# Side-chain preferences of a minibinder against a polyketide cyclase/dehydrase

The target is a polyketide cyclase/dehydrase from Acidobacteriota, possibly one domain of a larger protein. Its site combines a helix, several strands and the neighboring loops. No binding was measured: every structure and outcome here is a computed prediction.

Target sequence: MSTQTVTRAIESDFEPKLIYLKLVDVSLIPLWAPVFADKVERAHETTFHVTKGGDEFDMELFANESTLTVDYLREMANGKRGGAYIRVMPKPLGGSVVVMTVPVGPNTTSAQVATVLQQELEALIKLL

Starting design, an 82-residue minibinder: SDAELLRRLQGGQLYLMFKLDAYDFTDDELAEMERIIDVMEGLLEDLAEGRAGDVDPEEVDEALREMRAFKAVVREKRAALQ

A model of the two together, with the target as the first chain:
Amino acid sequence: MSTQTVTRAIESDFEPKLIYLKLVDVSLIPLWAPVFADKVERAHETTFHVTKGGDEFDMELFANESTLTVDYLREMANGKRGGAYIRVMPKPLGGSVVVMTVPVGPNTTSAQVATVLQQELEALIKLL
Amino acid sequence: SDAELLRRLQGGQLYLMFKLDAYDFTDDELAEMERIIDVMEGLLEDLAEGRAGDVDPEEVDEALREMRAFKAVVREKRAALQ
Repeated sequence: MSTQTVTRAIESDFEPKLIYLKLVDVSLIPLWAPVFADKVERAHETTFHVTKGGDEFDMELFANESTLTVDYLREMANGKRGGAYIRVMPKPLGGSVVVMTVPVGPNTTSAQVATVLQQELEALIKLL
Repeated sequence: SDAELLRRLQGGQLYLMFKLDAYDFTDDELAEMERIIDVMEGLLEDLAEGRAGDVDPEEVDEALREMRAFKAVVREKRAALQ
């Protein structure tokens, strides 16, 4: 039980930039990651507001199109960072790989995170 | 469907686990979380007894064990606040 992160990846036939554009459209997050969001609204260019159940909280969007990097970030108790770190990579003969890494806190089971990450990546690809 | 309900219950538990990592909770807030867990546990028990055709019975039993283990974590945190 020493794992501090969980990483999963999915391959697709879609061009890397198409996936990047879906990731930075944060209003789509509830469609592919409903575990964490019922509704998402862009607040500023780098901030979005999440509603989940009775909870509301802000997250930061760090996105870089030239590196196909998308991070969704928030502060956690104890000053630790939470969220998701996403990288999109081109495949040599076309298509892409999407890699997602999430930190895992002490009250969260890594196996359950791994299962949900796989489901989220599958749903993300279906949006394309 | 029963498969969709199972996924939602597993996802609901995971969200509460992340929530427990994200915030400091009062006993009253943990009590509310425990009530939510009780509801989700009951729904998992119903799935386990119903033998629904589009879910693996072993997967439901594992989800139920995981939910009960999580309830114990919440109860332990409440006891520490007493």

The binder engages mainly through its first helix. Its L14 and F18 meet a nonpolar patch formed by target F36, V113 and V116, while its Y15 and K19 pair with target D55. Binder D21 hydrogen-bonds to the target loop at N107 and T108. Each variant is made from, and compared with, the best design so far, called the baseline. All mutations are in the binder.

## The target's N107 loop and the edges of the site

R7→H/D21→R gives a large predicted loss, with no reliable placement of the binder. In the baseline, R7 rests against target Q119, and D21 hydrogen-bonds to target N107 and T108. A long, positive arginine probably cannot replace a short carboxylate that accepts bonds from this loop, although R7→H may also contribute.

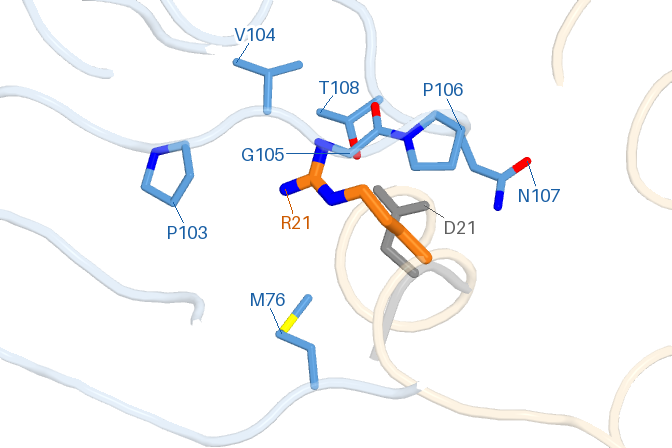
D21→R laid onto the baseline pose near target G105, N107 and T108, with the old side chain gray, the new one orange and target residues blue. Here and below, any dashes link polar atoms that lie close in one sampled model; some don't hold up in repeat predictions, and the text doesn't count them.

L20→I/E66→D is predicted to be strongly deleterious, and the binding mode becomes uncertain. Binder L20 lies against target N107, while E66, on the third helix, only grazes target Q112. Both mutations are chemically conservative, so side-chain shape or reach may matter at one of these positions.

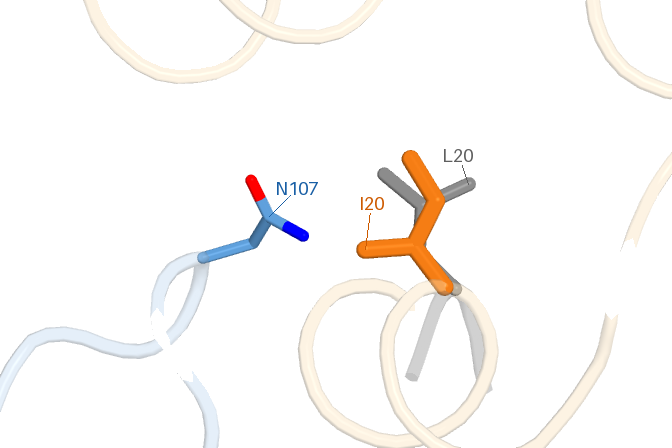
L20→I beside target N107.

Y23→E/E66→N brings a predicted gain. The hydrogen bond from binder Y23 to target R74 becomes a salt bridge, a natural pairing of glutamate with arginine. The neutral N66 settles against target Q112, and binder M17 and Y15 add contacts with target T109 and D55, respectively. Either mutation could be responsible, and both enter the baseline.

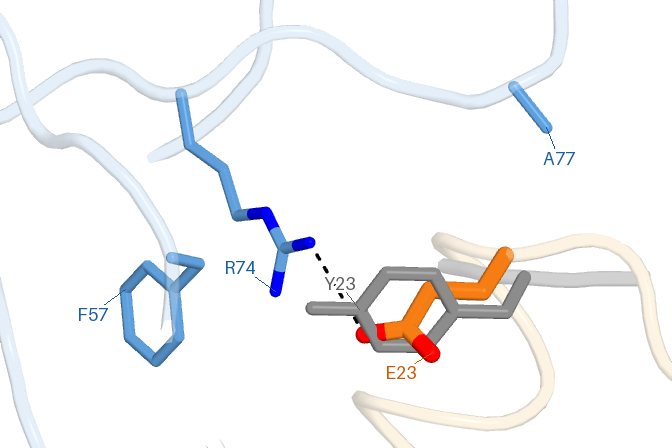
Y23→E with target F57, R74 and A77.

## The nonpolar patch and its surroundings

L14→F/F18→W is predicted to be harmful. Both rings reach more of the target: F14 adds F36 and T108, and W18 adds F57 and R74. However, binder M17 and D21 each lose a hydrogen bond to target T108, and M17 leaves T109. The extra bulk appears to buy contact at the cost of the fit along the loop.

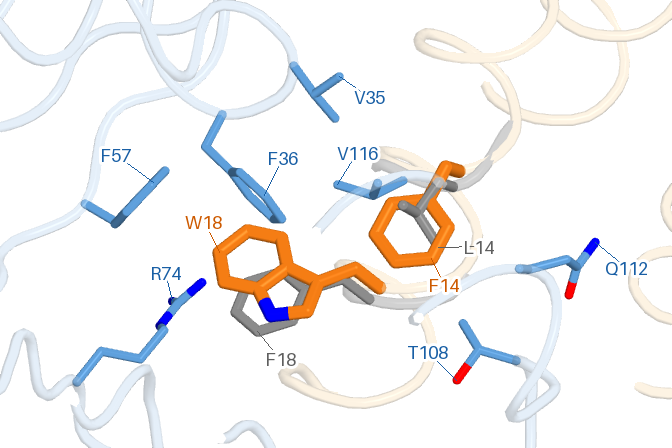
L14→F/F18→W among target F36, F57, R74, T108 and V116.

For Q10→F/L14→V/D24→A, the predicted loss is large and no dependable complex emerges. Valine shortens the side chain facing target Q112, V113 and V116. Binder Q10 has no stable target contact in the baseline and D24 only brushes target A77, so the contacts do not single out a cause.

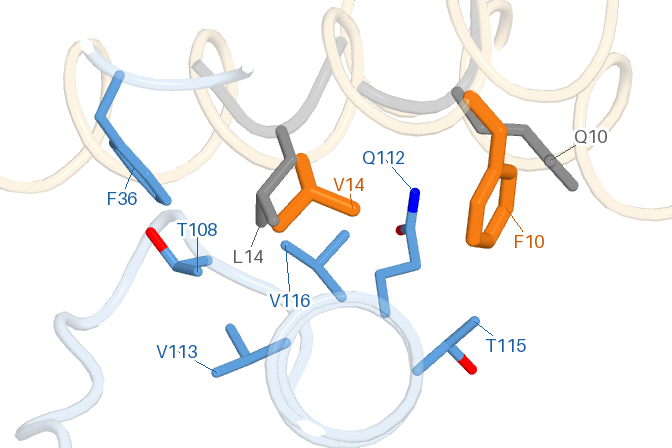
Q10→F and L14→V laid onto the baseline pose near target Q112, T115 and V116.

L14→V/V73→A is predicted to be beneficial. V14 retains target Q112 and V116 but not V113, and A73 gives up a marginal contact with target N107. Binder F18 now reaches target V104, while D21 trades a bond to the target backbone at T108 for one at G105. Smaller side chains may let the helix seat differently. Both mutations are kept, and the result suggests that valine alone does not explain the preceding loss.

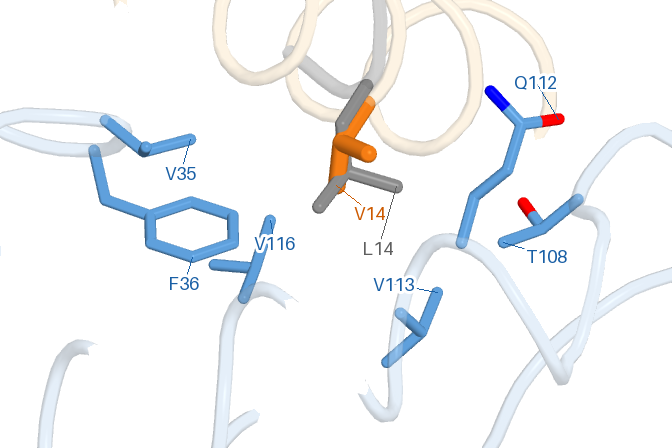
L14→V facing target F36, Q112, V113 and V116.

D2→G/A22→G/E76→A is predicted to be neutral and is not retained. G22 loses the alanine's contact with target M76, keeps the backbone bond to target A77 and adds one to N78. Binder D21 and V14 also gain contacts, so gains and losses may offset each other. Binder positions 2 and 76 stay clear of the target.

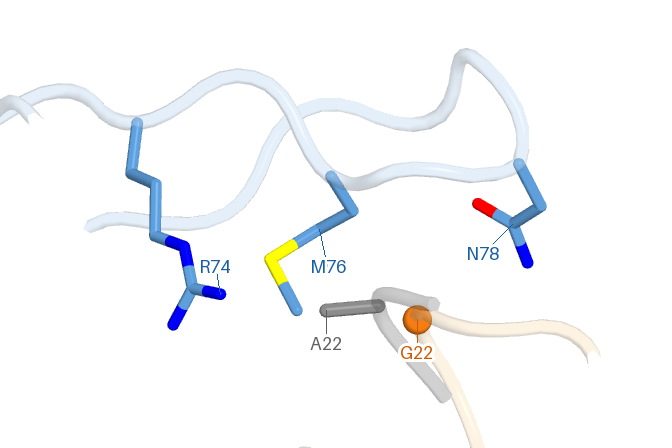
A22→G near target R74, M76 and N78.

A predicted gain follows F18→M/M40→A/A52→P. M18 keeps target F36 and T108, releases V104 and V113, and forms a backbone hydrogen bond to T108. A flexible nonpolar chain may fit beside the loop more easily than a rigid ring. Binder positions 40 and 52 make no lasting target contact but could act through the fold, so the credit cannot be assigned. All three mutations are carried forward.

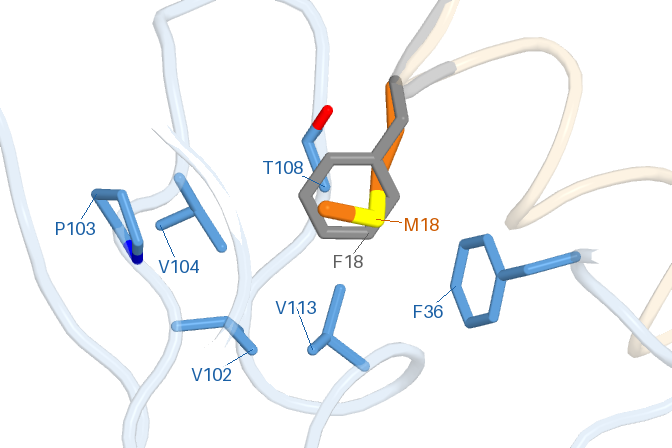
F18→M among target F36, V104, T108 and V113.

V14→W/M18→Q is predicted to be very harmful, leaving the binder without a well-defined position. Tryptophan is much larger than the valine facing target V113 and V116, and glutamine puts a polar amide where methionine meets target F36. Crowding, lost nonpolar packing or both are plausible causes.

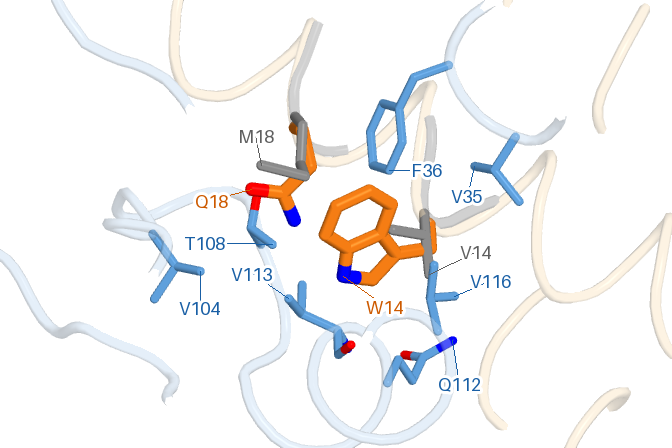
V14→W/M18→Q laid onto the baseline pose near target F36, T108, V113 and V116.

V14→G/L20→E produces a large predicted loss and no trustworthy pose. Glycine removes the side chain that touches the target helix and tends to destabilize the binder's own helix. Glutamate, meanwhile, replaces leucine's contact surface at target N107 with a charged group.

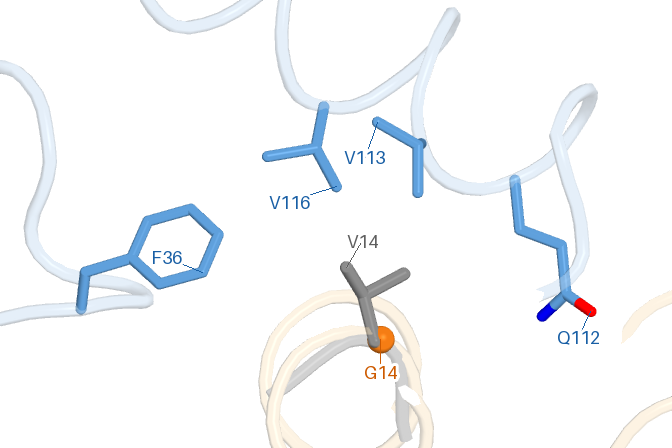
V14→G laid onto the baseline pose opposite target Q112, V113 and V116.

V14→T/Y15→L is predicted to be strongly deleterious, with the complex poorly defined. Threonine keeps valine's shape but brings a hydroxyl to the target's valines. Leucine lacks both the tyrosine ring, which lies against target F36 and K52, and the hydroxyl that can bond to target D55. Either change could undermine the interface.

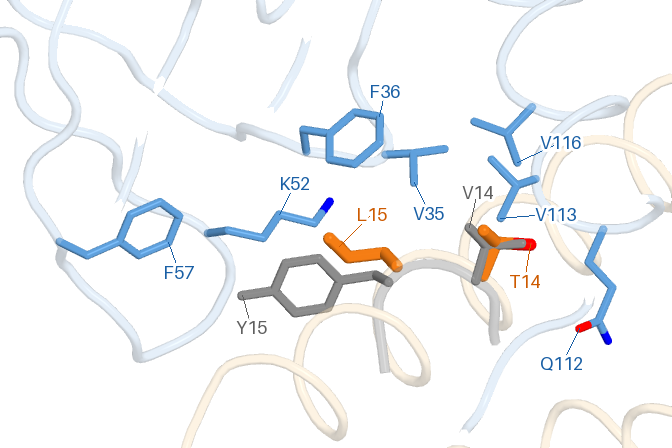
V14→T/Y15→L with target F36, K52, V113 and V116.

## The contacts around target T108, Q112 and Q119

With M17→A/M18→G/D21→G, the predicted loss is large and the binder has no convincing placement. In the baseline, all three residues hydrogen-bond to target T108, and the methionines together cover target F36, T109 and Q112. Truncation removes their side-chain interactions, and the glycines may loosen the helix that presents the backbone bonds.

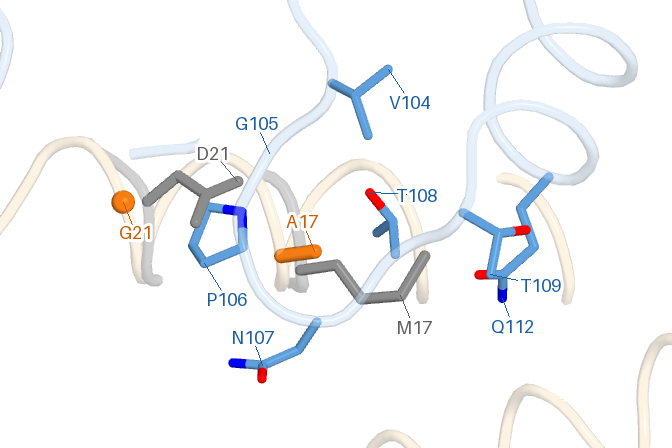
M17→A and D21→G along target G105, N107, T108 and T109.

R7→K/V14→A also carries a large predicted loss, with an unresolved binding mode. Lysine preserves the charge beside target Q119 but not arginine's broad guanidinium group. Alanine may be too short to reach target V113 and V116, though the two effects cannot be separated.

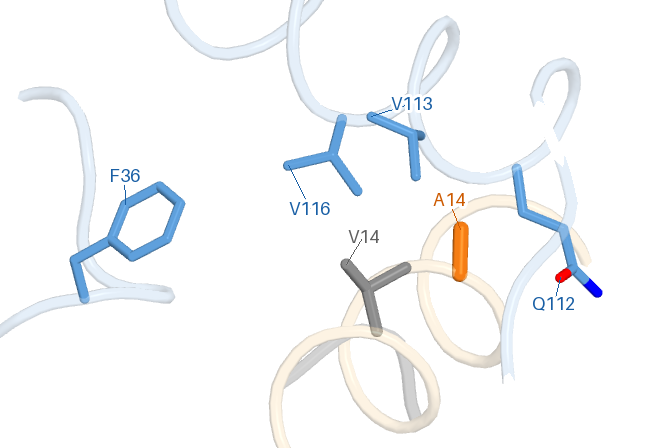
V14→A opposite target Q112, V113 and V116.

R7→Y/L20→I is predicted to be very harmful. Y7 keeps target Q119 and adds V35, but I20 retains only a glancing contact with target N107, and binder M18 loses its backbone bond to target T108. Both variants containing I20 fare badly, which suggests that branching next to the backbone is unsuitable here, although each carries another mutation.

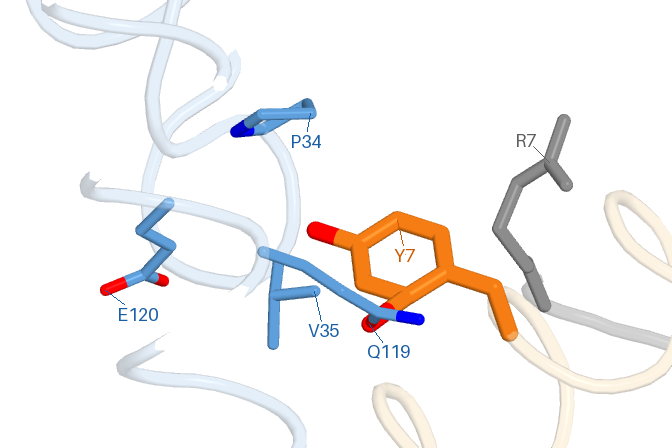
R7→Y near target V35, Q119 and E120.

D24→A/A63→V leads to a predicted loss. Binder position 24 skims target A77 before and after, and position 63 stays off the target. Binder M18 loses its backbone bond to target T108, while D21 gains a bond to that residue's backbone. The direct contacts do not explain the result, which may reflect a small shift in the binder.

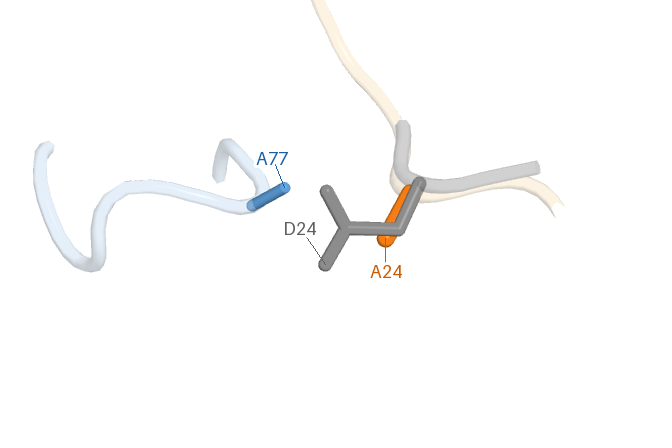
D24→A beside target A77.

L20→D/N66→D is predicted to be strongly deleterious. D20 no longer holds target N107, whereas D66 still meets target Q112. Binder M17 and M18 both lose their backbone bonds to target T108, and M18 loses its packing there too. Leucine may help hold the helix against the loop, but the added charge at position 66 could also be at fault.

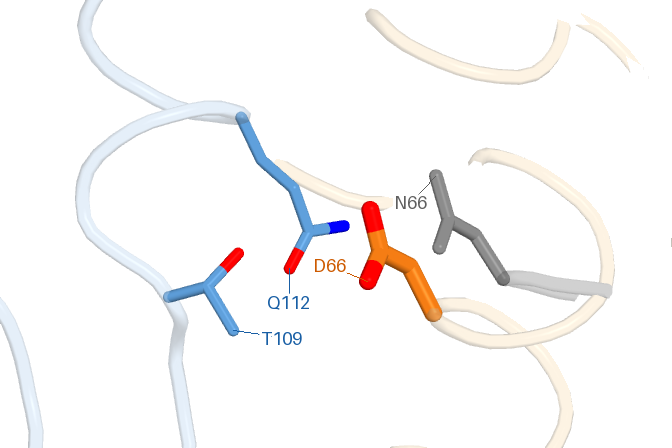
N66→D near target T109 and Q112.

## The resulting interface

The best design combines L14→V/F18→M/Y23→E/M40→A/A52→P/E66→N/V73→A. It shows a large predicted gain over the starting design, and its interface is modelled with confidence.

Final sequence: SDAELLRRLQGGQVYLMMKLDAEDFTDDELAEMERIIDVAEGLLEDLAEGRPGDVDPEEVDEALRNMRAFKAAVREKRAALQ

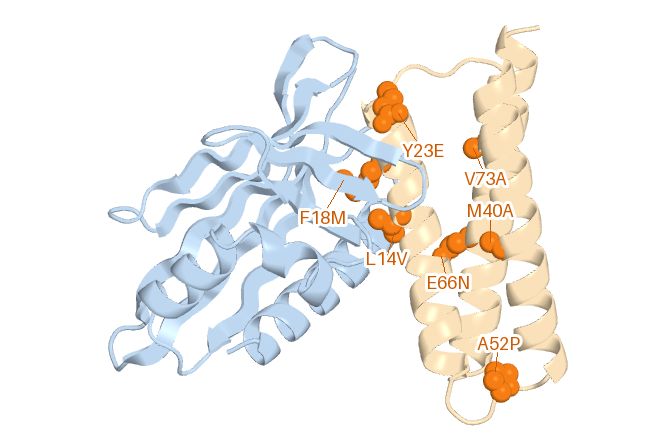
The whole final complex, with the target pale blue, the binder pale orange and the side chains that differ from the start as orange spheres.

Because every variant carries several mutations, the preferences of single positions remain inferences. The predictions favor medium-sized nonpolar side chains at the center of the binder's first helix: valine at 14 against target V113 and V116, and methionine at 18 against target F36 and T108. Variants with large aromatic, very small or polar replacements at these positions all fare worse.

Along the target loop from G105 to T109, the predictions favor binder M17 and L20 for packing and the short carboxylate of D21 for hydrogen bonding. Around this core, they favor binder Y15 and K19 at target D55, E23 at target R74, R7 at target Q119, and the neutral amides Q13 and N66 at target Q112. Binder position 22 bonds to target A77 through its backbone and accepts alanine or glycine.

The predictions argue against isoleucine or an acid at position 20, aspartate at 66, and replacing R7, Y15 or D21. Above all, they favor preserving the binder's backbone bonds to target T108 over adding bulk to touch more of the surface.